Reading the interface of a minibinder for a DUF985 protein

A phenylalanine on a helical stretch marks the site studied here on the target, a bacterial DUF985 domain-containing protein. The binder has 74 residues and three helices. Nothing here is measured: every structure and outcome is computed.

Target: MQNSSYFIEKLRLAPHPEGGYYREVYRSKEKISGTCLPERFSGERNFSTAIYFLLRRNDFSAIHKINQDELWHFYAGLPVVIHIFLPEQEYRKIILGNNKDNTEFIAVVPAGAWFGAHPYIEDYSGDSPDFSLVGCTVAPGFDFKDFELAQKDKLLSLFPESGHIIKKLTG

Starting binder: QDEENELTDEQEIQQAEWLLEQIKKAKKKAKNSDDSKADREFYRQLRRMFYRSLQGFPAEERDELIAAFKEADQ

Predicted structure:
């Protein structure tokens, strides 16, 4: 029995457009008026949203950008490598995990950063999980109006030293 | 439980509608762009994302979404 299949069924996860599987588990019913939000938001938003997010061993989350800060919370499985591309060619890598071996329980992706993710697989082991399970929380709440998928060639020109990772996560 | 299922369905519908709008925009840009190779690549990426998202739908709903996609992709 594959551990990924169990969680996908149990948590009722659906394929995410960026890759992996997800389900929105919380969306605040109250809203913040667009006039009270930063200008980058085009209208009102819920206070916050949260999802389950699952990546199978060979899945990845394609590089994208959102208008919110996004918190990633580790729950189970393989650690997750998050690649973050910031203005002025700044690159960060965070390994989300169980706080063992330089992993973090929580990672924050700043609003407007380009980012993508994949499970951390250093060496194959027959006992290794076949998935990563995390939670992702954004505030104000997620809306696809805030989402932008990265275009490979444009990102390669902005971050020439990260070509391998960009090609891996744009695809 | 019924409210939870309804929220999941709304999220999936919103996802599909967003993808169809992005595909329409990307196809138009790919026709008119000076850098048409990169824009065609992006358009194909969006199509793959759309078909990947359909794997979570029952066959009848999948067929309806494919029909809507073909209308938008004209």
């Amino acid at each position: 029995m594959q551990n990924s299949s169990y969680f996908i069924e149990k948590l009722r996860l659906a394929p995410h457009p960026e890759g992996g599987y997800y389900r929105e588990v919380y969306r605040s019913k109250e809203k913040i008026s667009g006039t009270c939000l930063p200008e980058r938001f085009s209208g009102e938003r819920n206070f916050s949203t949260a999802i389950y997010f699952l990546l199978r061993r060979n899945d990845f989350s394609a590089i994208h950008k959102i208008n919110q800060d996004e918190l990633w919370h580790f729950y189970a499985g393989l650690p997750v490598v998050i690649h973050i591309f910031l203005p002025e060619q700044e690159y960060r890598k965070i390994i989300l995990g169980n706080n063992k071996d330089n992993t973090e329980f929580i990672a924050v992706v700043p609003a407007g950063a380009w980012f993508g993710a994949h499970p951390y697989i250093e060496d194959y082991s027959g006992d290794s999980p076949d998935f990563s399970l995390v939670g992702c929380t954004v505030a104000p709440g997620f809306d696809f109006k805030d989402f932008e998928l990265a275009q490979k060639d444009k990102l390669l020109s902005l971050f020439p030293e990260s070509g391998h990772i960009i090609k891996k996560l744009t695809g | 439980q019924d409210e939870e299922n309804e929220l999941t369905d709304e999220q999936e519908i919103q996802q599909a509608e967003w993808l169809l709008e992005q595909i329409k925009k990307a196809k138009k840009k790919a026709k008119n762009s000076d850098d048409s190779k990169a824009d065609r690549e992006f358009y194909r990426q969006l199509r793959r994302m759309f078909y990947r998202s359909l794997q979570g739908f029952p066959a009848e709903e999948r067929d309806e979404l494919i029909a809507a996609f073909k209308e938008a992709d004209q």

Each round changes the best design so far, initially the starting binder, and is judged against it. Residues belong to the binder unless labelled as the target's. Binder positions 5 to 22 lie on helix 1, and 38 to 56 on helix 2.

Round 1. Gln11 hydrogen-bonds to target Tyr22, Leu19 touches target Pro17, Phe42 rests on target Leu149 and Gln151, and Gln55 grazes target Pro15. How does Q11A+L19I+F42T+Q55N affect binding?

Prediction: Negatively. No reliable complex emerges, perhaps because smaller side chains give up contact on both helices.

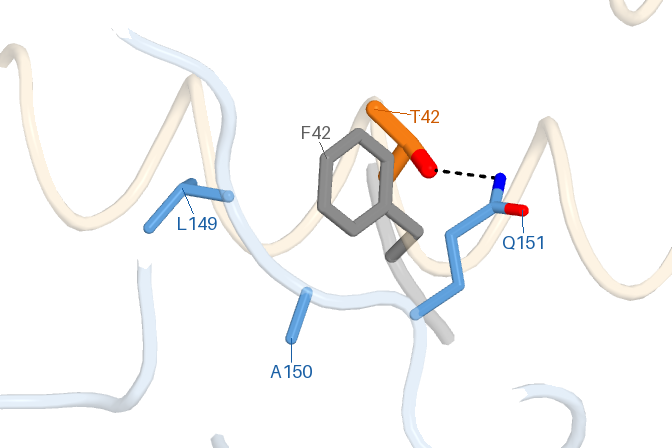
F42T beside target Leu149 and Gln151, with the old side chain gray, the new orange and target residues blue. Here and below, any dashes link polar atoms that lie close in one sampled model; some don't hold up in repeat predictions, and the text doesn't count them.

Round 2. Glu4, on helix 1, pairs with target Arg23, while Ala38 and Ser53 skim target Asp153 and Pro15, respectively. Could E4D+A38H+F42E+S53Q strengthen binding?

Prediction: No, it likely weakens it. The placement is uncertain; a charged Glu42 may suit target Leu149 poorly.

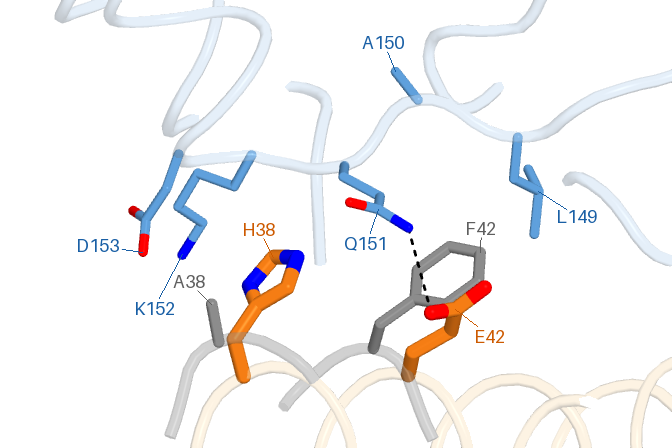
F42E and A38H near target Leu149, Gln151 and Asp153.

Round 3. Glu12 touches target Ala14, and Glu41 sits near the similarly charged target Asp153. Should E12D+E41D+F42N+Q55Y bind worse?

Prediction: Yes, worse, with no dependable pose. All three variants so far lose the ring at 42, making it a suspect.

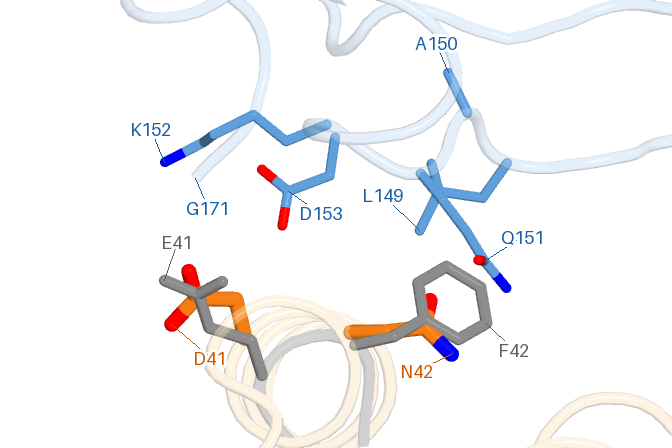
F42N and E41D near target Leu149, Gln151 and Asp153.

Round 4. Asn5 hydrogen-bonds to target Arg12, Gln14 and Trp18 lie against target Phe144, and Trp18 also meets target Phe147. Is N5D+Q14Y+W18V+F42Y a gain or a loss?

Prediction: A large gain, and all four carry forward. Asp5 forms a salt bridge with target Arg12, Tyr14 hydrogen-bonds to target Asp143, and Val18 fits against target Phe144 and Lys145. Tyr42 keeps the ring's contacts and adds a hydrogen bond to target Leu149's backbone. These polar links plausibly share the credit.

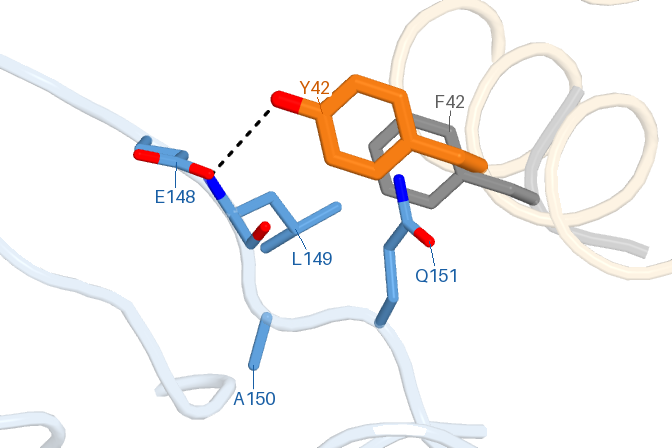
F42Y beside target Leu149 and Gln151.

Round 5. Besides the two tyrosines' contacts, Arg52 hydrogen-bonds to the backbone of target His16 and Gly20; Glu41 has no steady partner. What does Y14H+E41Q+Y42W+R52M do to binding?

Prediction: It is strongly negative. No credible pose remains, possibly because three hydrogen-bonding side chains are replaced together.

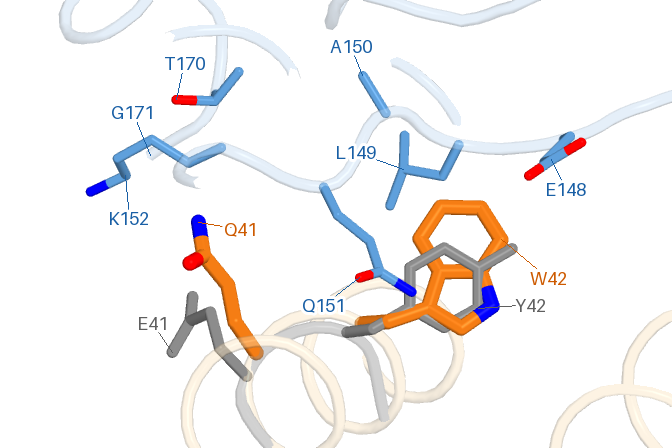
Y42W and E41Q, overlaid on the earlier pose, near target Leu149 and Lys152.

Round 6. Gln15 contacts target residues 142 to 144 and bonds to the backbone of the last. Gln45 touches target Leu149 and bonds to target Thr170's backbone. Could Q15V+Q45I boost binding?

Prediction: No, it likely reduces it greatly. The pose is unresolved. Neither replacement can hydrogen-bond through its side chain, though which change matters is unclear.

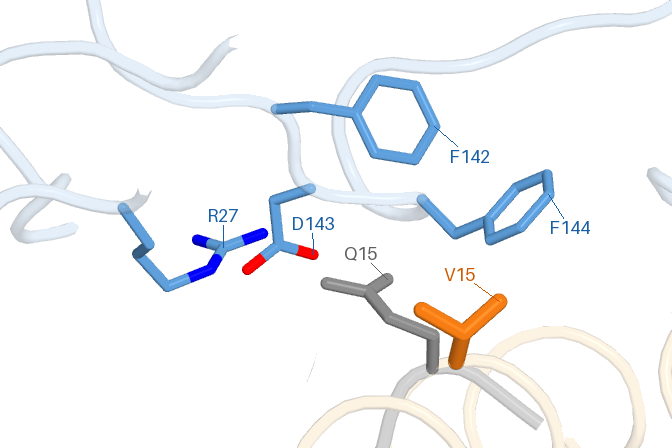
Q15V, overlaid on the earlier pose, near target Phe142 and Phe144.

Round 7. Tyr14 bonds to target Asp143, and Tyr42 to target Leu149's backbone. Should Y14F+Y42F bind worse?

Prediction: Yes, far worse, without a trustworthy pose. Only two hydroxyls are removed, so at least one probably matters.

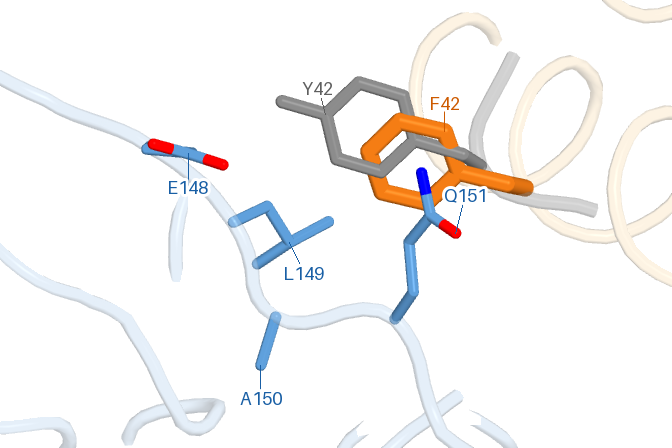
Y42F beside target Leu149 and Gln151.

Round 8. Gln45 meets target Leu149 and Thr170, and Gln55 touches target Pro15. Would Q45R+Q55P be a gain or a loss?

Prediction: A gain, and both are kept. Arg45 lies along target Leu149 and Thr170 and bonds to the backbones of target Ala150 and Thr170. Its reach probably helps, since Pro55 hardly meets the target and Arg52 loses its backbone bonds.

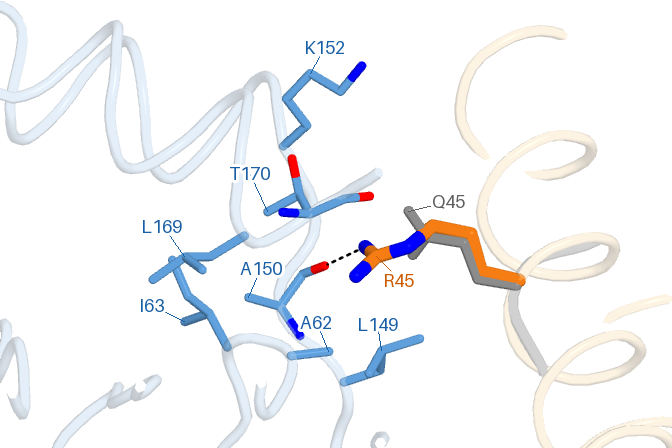
Q45R among target Leu149, Ala150 and Thr170.

Round 9. Gln11 now leans on target Arg27, Tyr14 holds target Asp143, Arg45 bridges two backbone sites, and Pro55 grazes target Pro15. What is the effect of Q11L+Y14K+R45K+P55E?

Prediction: Strongly negative. Leu11 and Glu55 maintain contact, but Lys14 finds no steady partner. Lys45 loses the bond to target Ala150 and sits near the positive target Lys152. Lysine's single amino group seems a poor substitute at these two positions.

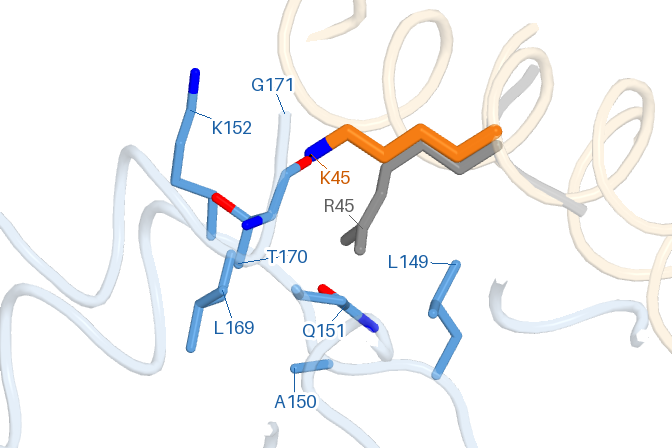
R45K near target Ala150, Lys152 and Thr170.

Round 10. Val18 touches target Phe144 and Lys145, Gln22 bonds to target Phe144's backbone, and Arg52 lies on target Pro17 and Gly19. Could Q11F+V18S+Q22I+R52K improve binding?

Prediction: No, it likely falls sharply. Phe11 adds contact with target Glu24, and Ser18 bonds to target Asp143 and Phe144. However, Ile22 loses the backbone bond and Lys52 only skims target Pro15, which may outweigh those additions.

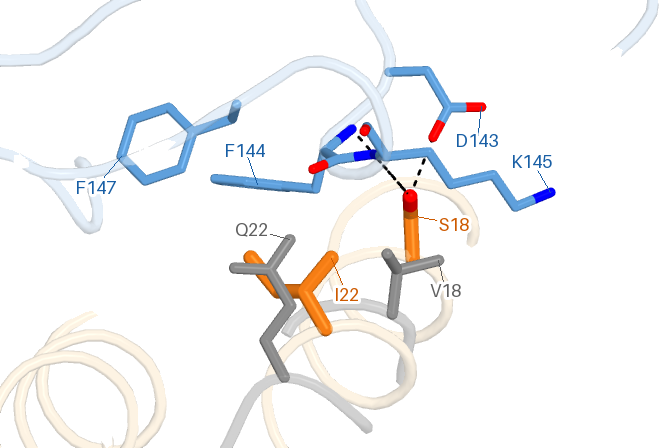
V18S and Q22I around target Asp143 and Phe144.

Round 11. Asp5 pairs with target Arg12, and Met49 nestles among target Pro17, Phe144, Phe147 and Leu149. Gln15 and Arg52 also touch the target. Should D5W+Q15E+M49K+R52W bind worse?

Prediction: Yes, much worse, with no reliable placement. Losing a salt bridge and pushing charge into a nonpolar patch are plausible causes.

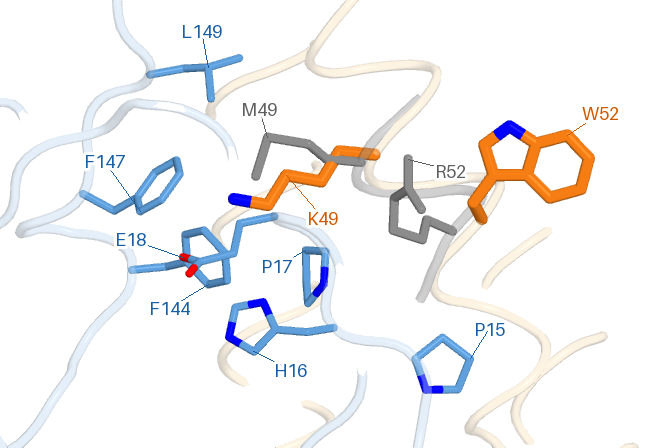
R52W and M49K, overlaid on the earlier pose, near target Pro17, Phe147 and Leu149.

Round 12. Gln11 rests on target Arg27, and Pro55 brushes target Pro15. Is Q11R+P55F a gain or a loss?

Prediction: A loss. Phe55 makes fuller contact with target Pro15, but Arg11 puts positive charge beside target Arg27, suggesting repulsion.

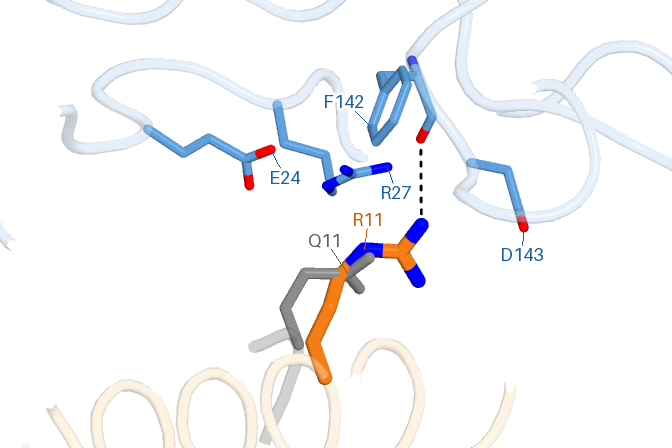
Q11R near target Glu24 and Arg27.

Round 13. Arg48 grazes target Gly171, and Met49 occupies the nonpolar patch. How does R48K+M49Y affect binding?

Prediction: Very negatively. Lys48 has no steady contact. Tyr49 touches target Pro17, Glu18 and Leu149 but misses both phenylalanines, and Arg45 loses its bond to target Thr170. A rigid ring may fit less well than flexible methionine.

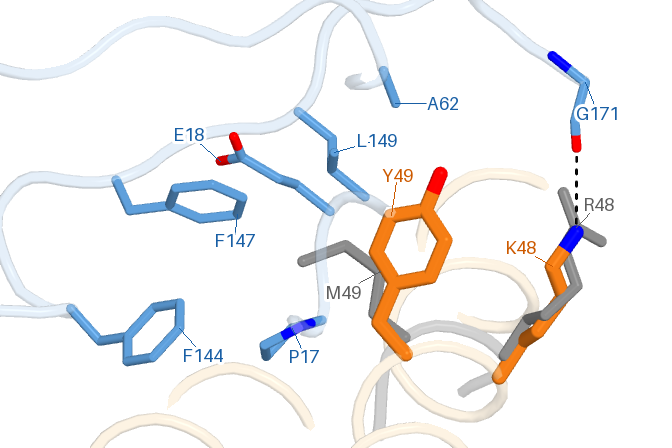
M49Y and R48K near target Pro17, Phe147, Leu149 and Gly171.

Round 14. Thr8 has no steady partner, while Gln15 touches target Phe142 and Phe144, bonding to the latter's backbone. Could T8F+Q15I boost binding?

Prediction: Yes, it likely does, and both carry forward. Phe8 covers target Ala14, Tyr22, Arg23 and Glu24, and Ile15 sits against target Phe144. Asp5 gains a salt bridge to target Arg23, and Gln11 a hydrogen bond to target Arg27. The added contact probably offsets Gln15's lost bond, which is evidently dispensable here.

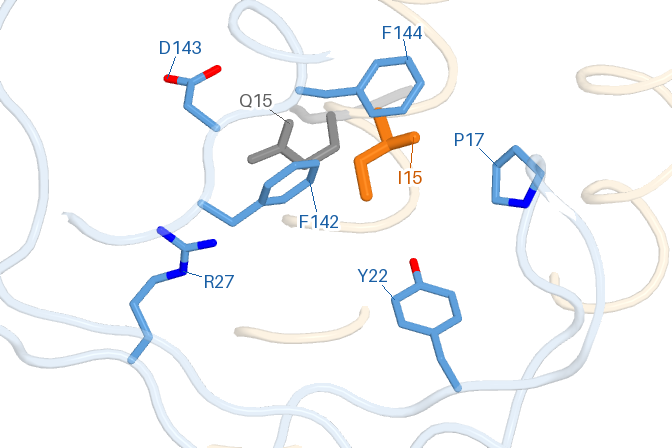
Q15I near target Phe142 and Phe144.

Round 15. Gln11 bonds to target Arg27, and Ser53 touches target Pro17. Should Q11L+S53G bind worse?

Prediction: No, about the same, and neither is adopted. Leu11 shifts to target Glu24, and Gly53 only skims target Pro15. Both positions seem fairly tolerant.

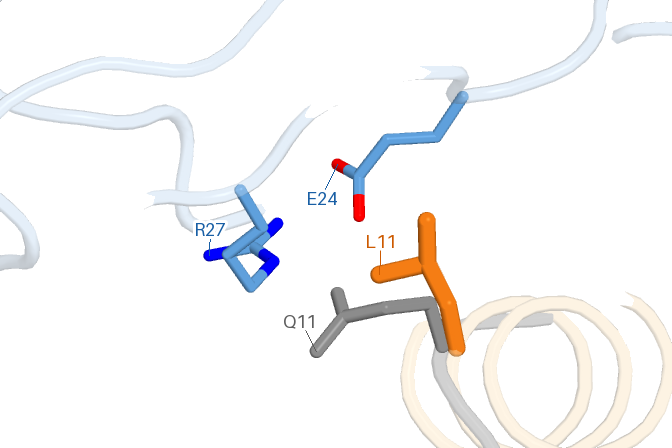
Q11L near target Glu24 and Arg27.

Round 16. Gly56 grazes target Ala14 and Pro15; Glu64, on helix 3, has no steady target contact. Would G56A+E64A be a gain or a loss?

Prediction: A large loss. Ala56 still skims target Ala14, but Phe8 loses that contact, Asp5 loses target Arg23, and Ser53 loses target Pro17. The added methyl may shift the fit.

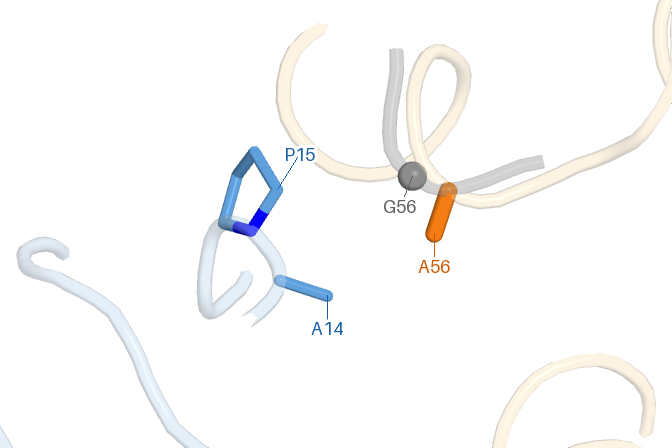
G56A beside target Ala14 and Pro15.

Round 17. Asp34, in a loop, has no steady target partner, and Gly56 again starts near target Ala14 and Pro15. What is the effect of D34G+G56A?

Prediction: Strongly negative. Neither new residue holds the target, and Phe8 and Gln11 each lose a contact. G56A is the shared suspect in these two rounds, though contacts alone do not explain so large a drop.

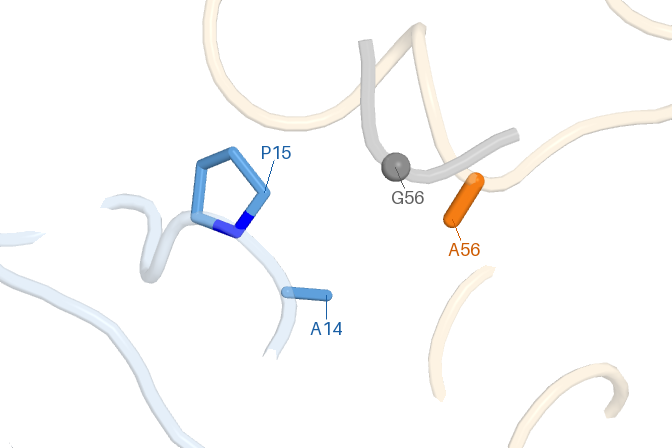
G56A near target Ala14 and Pro15.

Round 18. Glu12 brushes target Ala14 and Tyr22, and Leu46 rests on target Leu149. Could E12D+L46I strengthen binding?

Prediction: No, it likely weakens it greatly, leaving no dependable pose. Aspartate and isoleucine favor helices less than the residues they replace, which may contribute.

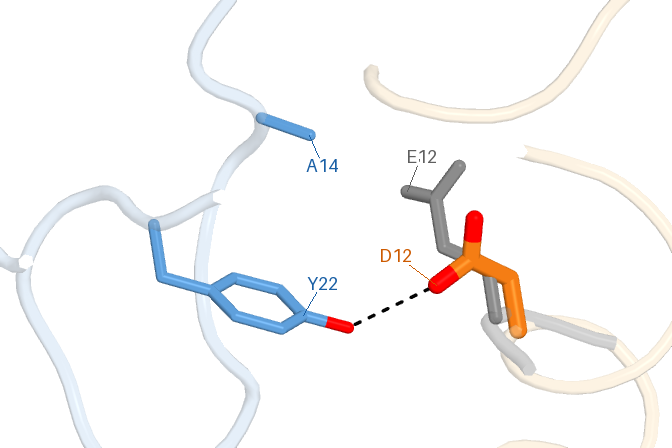
E12D near target Ala14 and Tyr22.

The best design overall comes from round 14 and carries N5D+T8F+Q14Y+Q15I+W18V+F42Y+Q45R+Q55P. It is predicted to bind far better than the start, with a confidently modelled interface.

Final binder: QDEEDELFDEQEIYIAEVLLEQIKKAKKKAKNSDDSKADREYYRRLRRMFYRSLPGFPAEERDELIAAFKEADQ

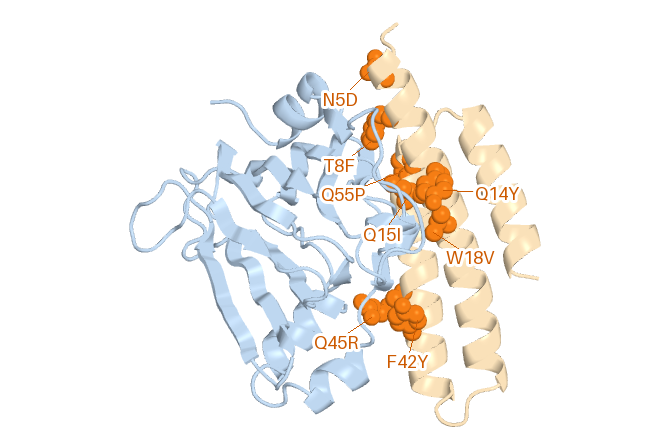
The final complex, with the target pale blue, the binder pale orange and side chains that differ from the start as orange spheres.

The predictions favor nonpolar cover edged with hydrogen bonds, although substitutions always come in groups and individual roles are inferred. On helix 1, they favor aspartate at 5 for target Arg12 and Arg23, an aromatic ring at 8 over target Tyr22, tyrosine at 14 for target Asp143, and aliphatic side chains at 15, 18 and 19 around target Phe144.

On helix 2, they favor Tyr42, Leu46 and Met49 around target Leu149, with arginines at 45 and 52 reaching the target's backbone. They argue against stripping both tyrosine hydroxyls, swapping those arginines for lysine, placing positive charge at 11, putting lysine or tyrosine at 49, and enlarging Gly56.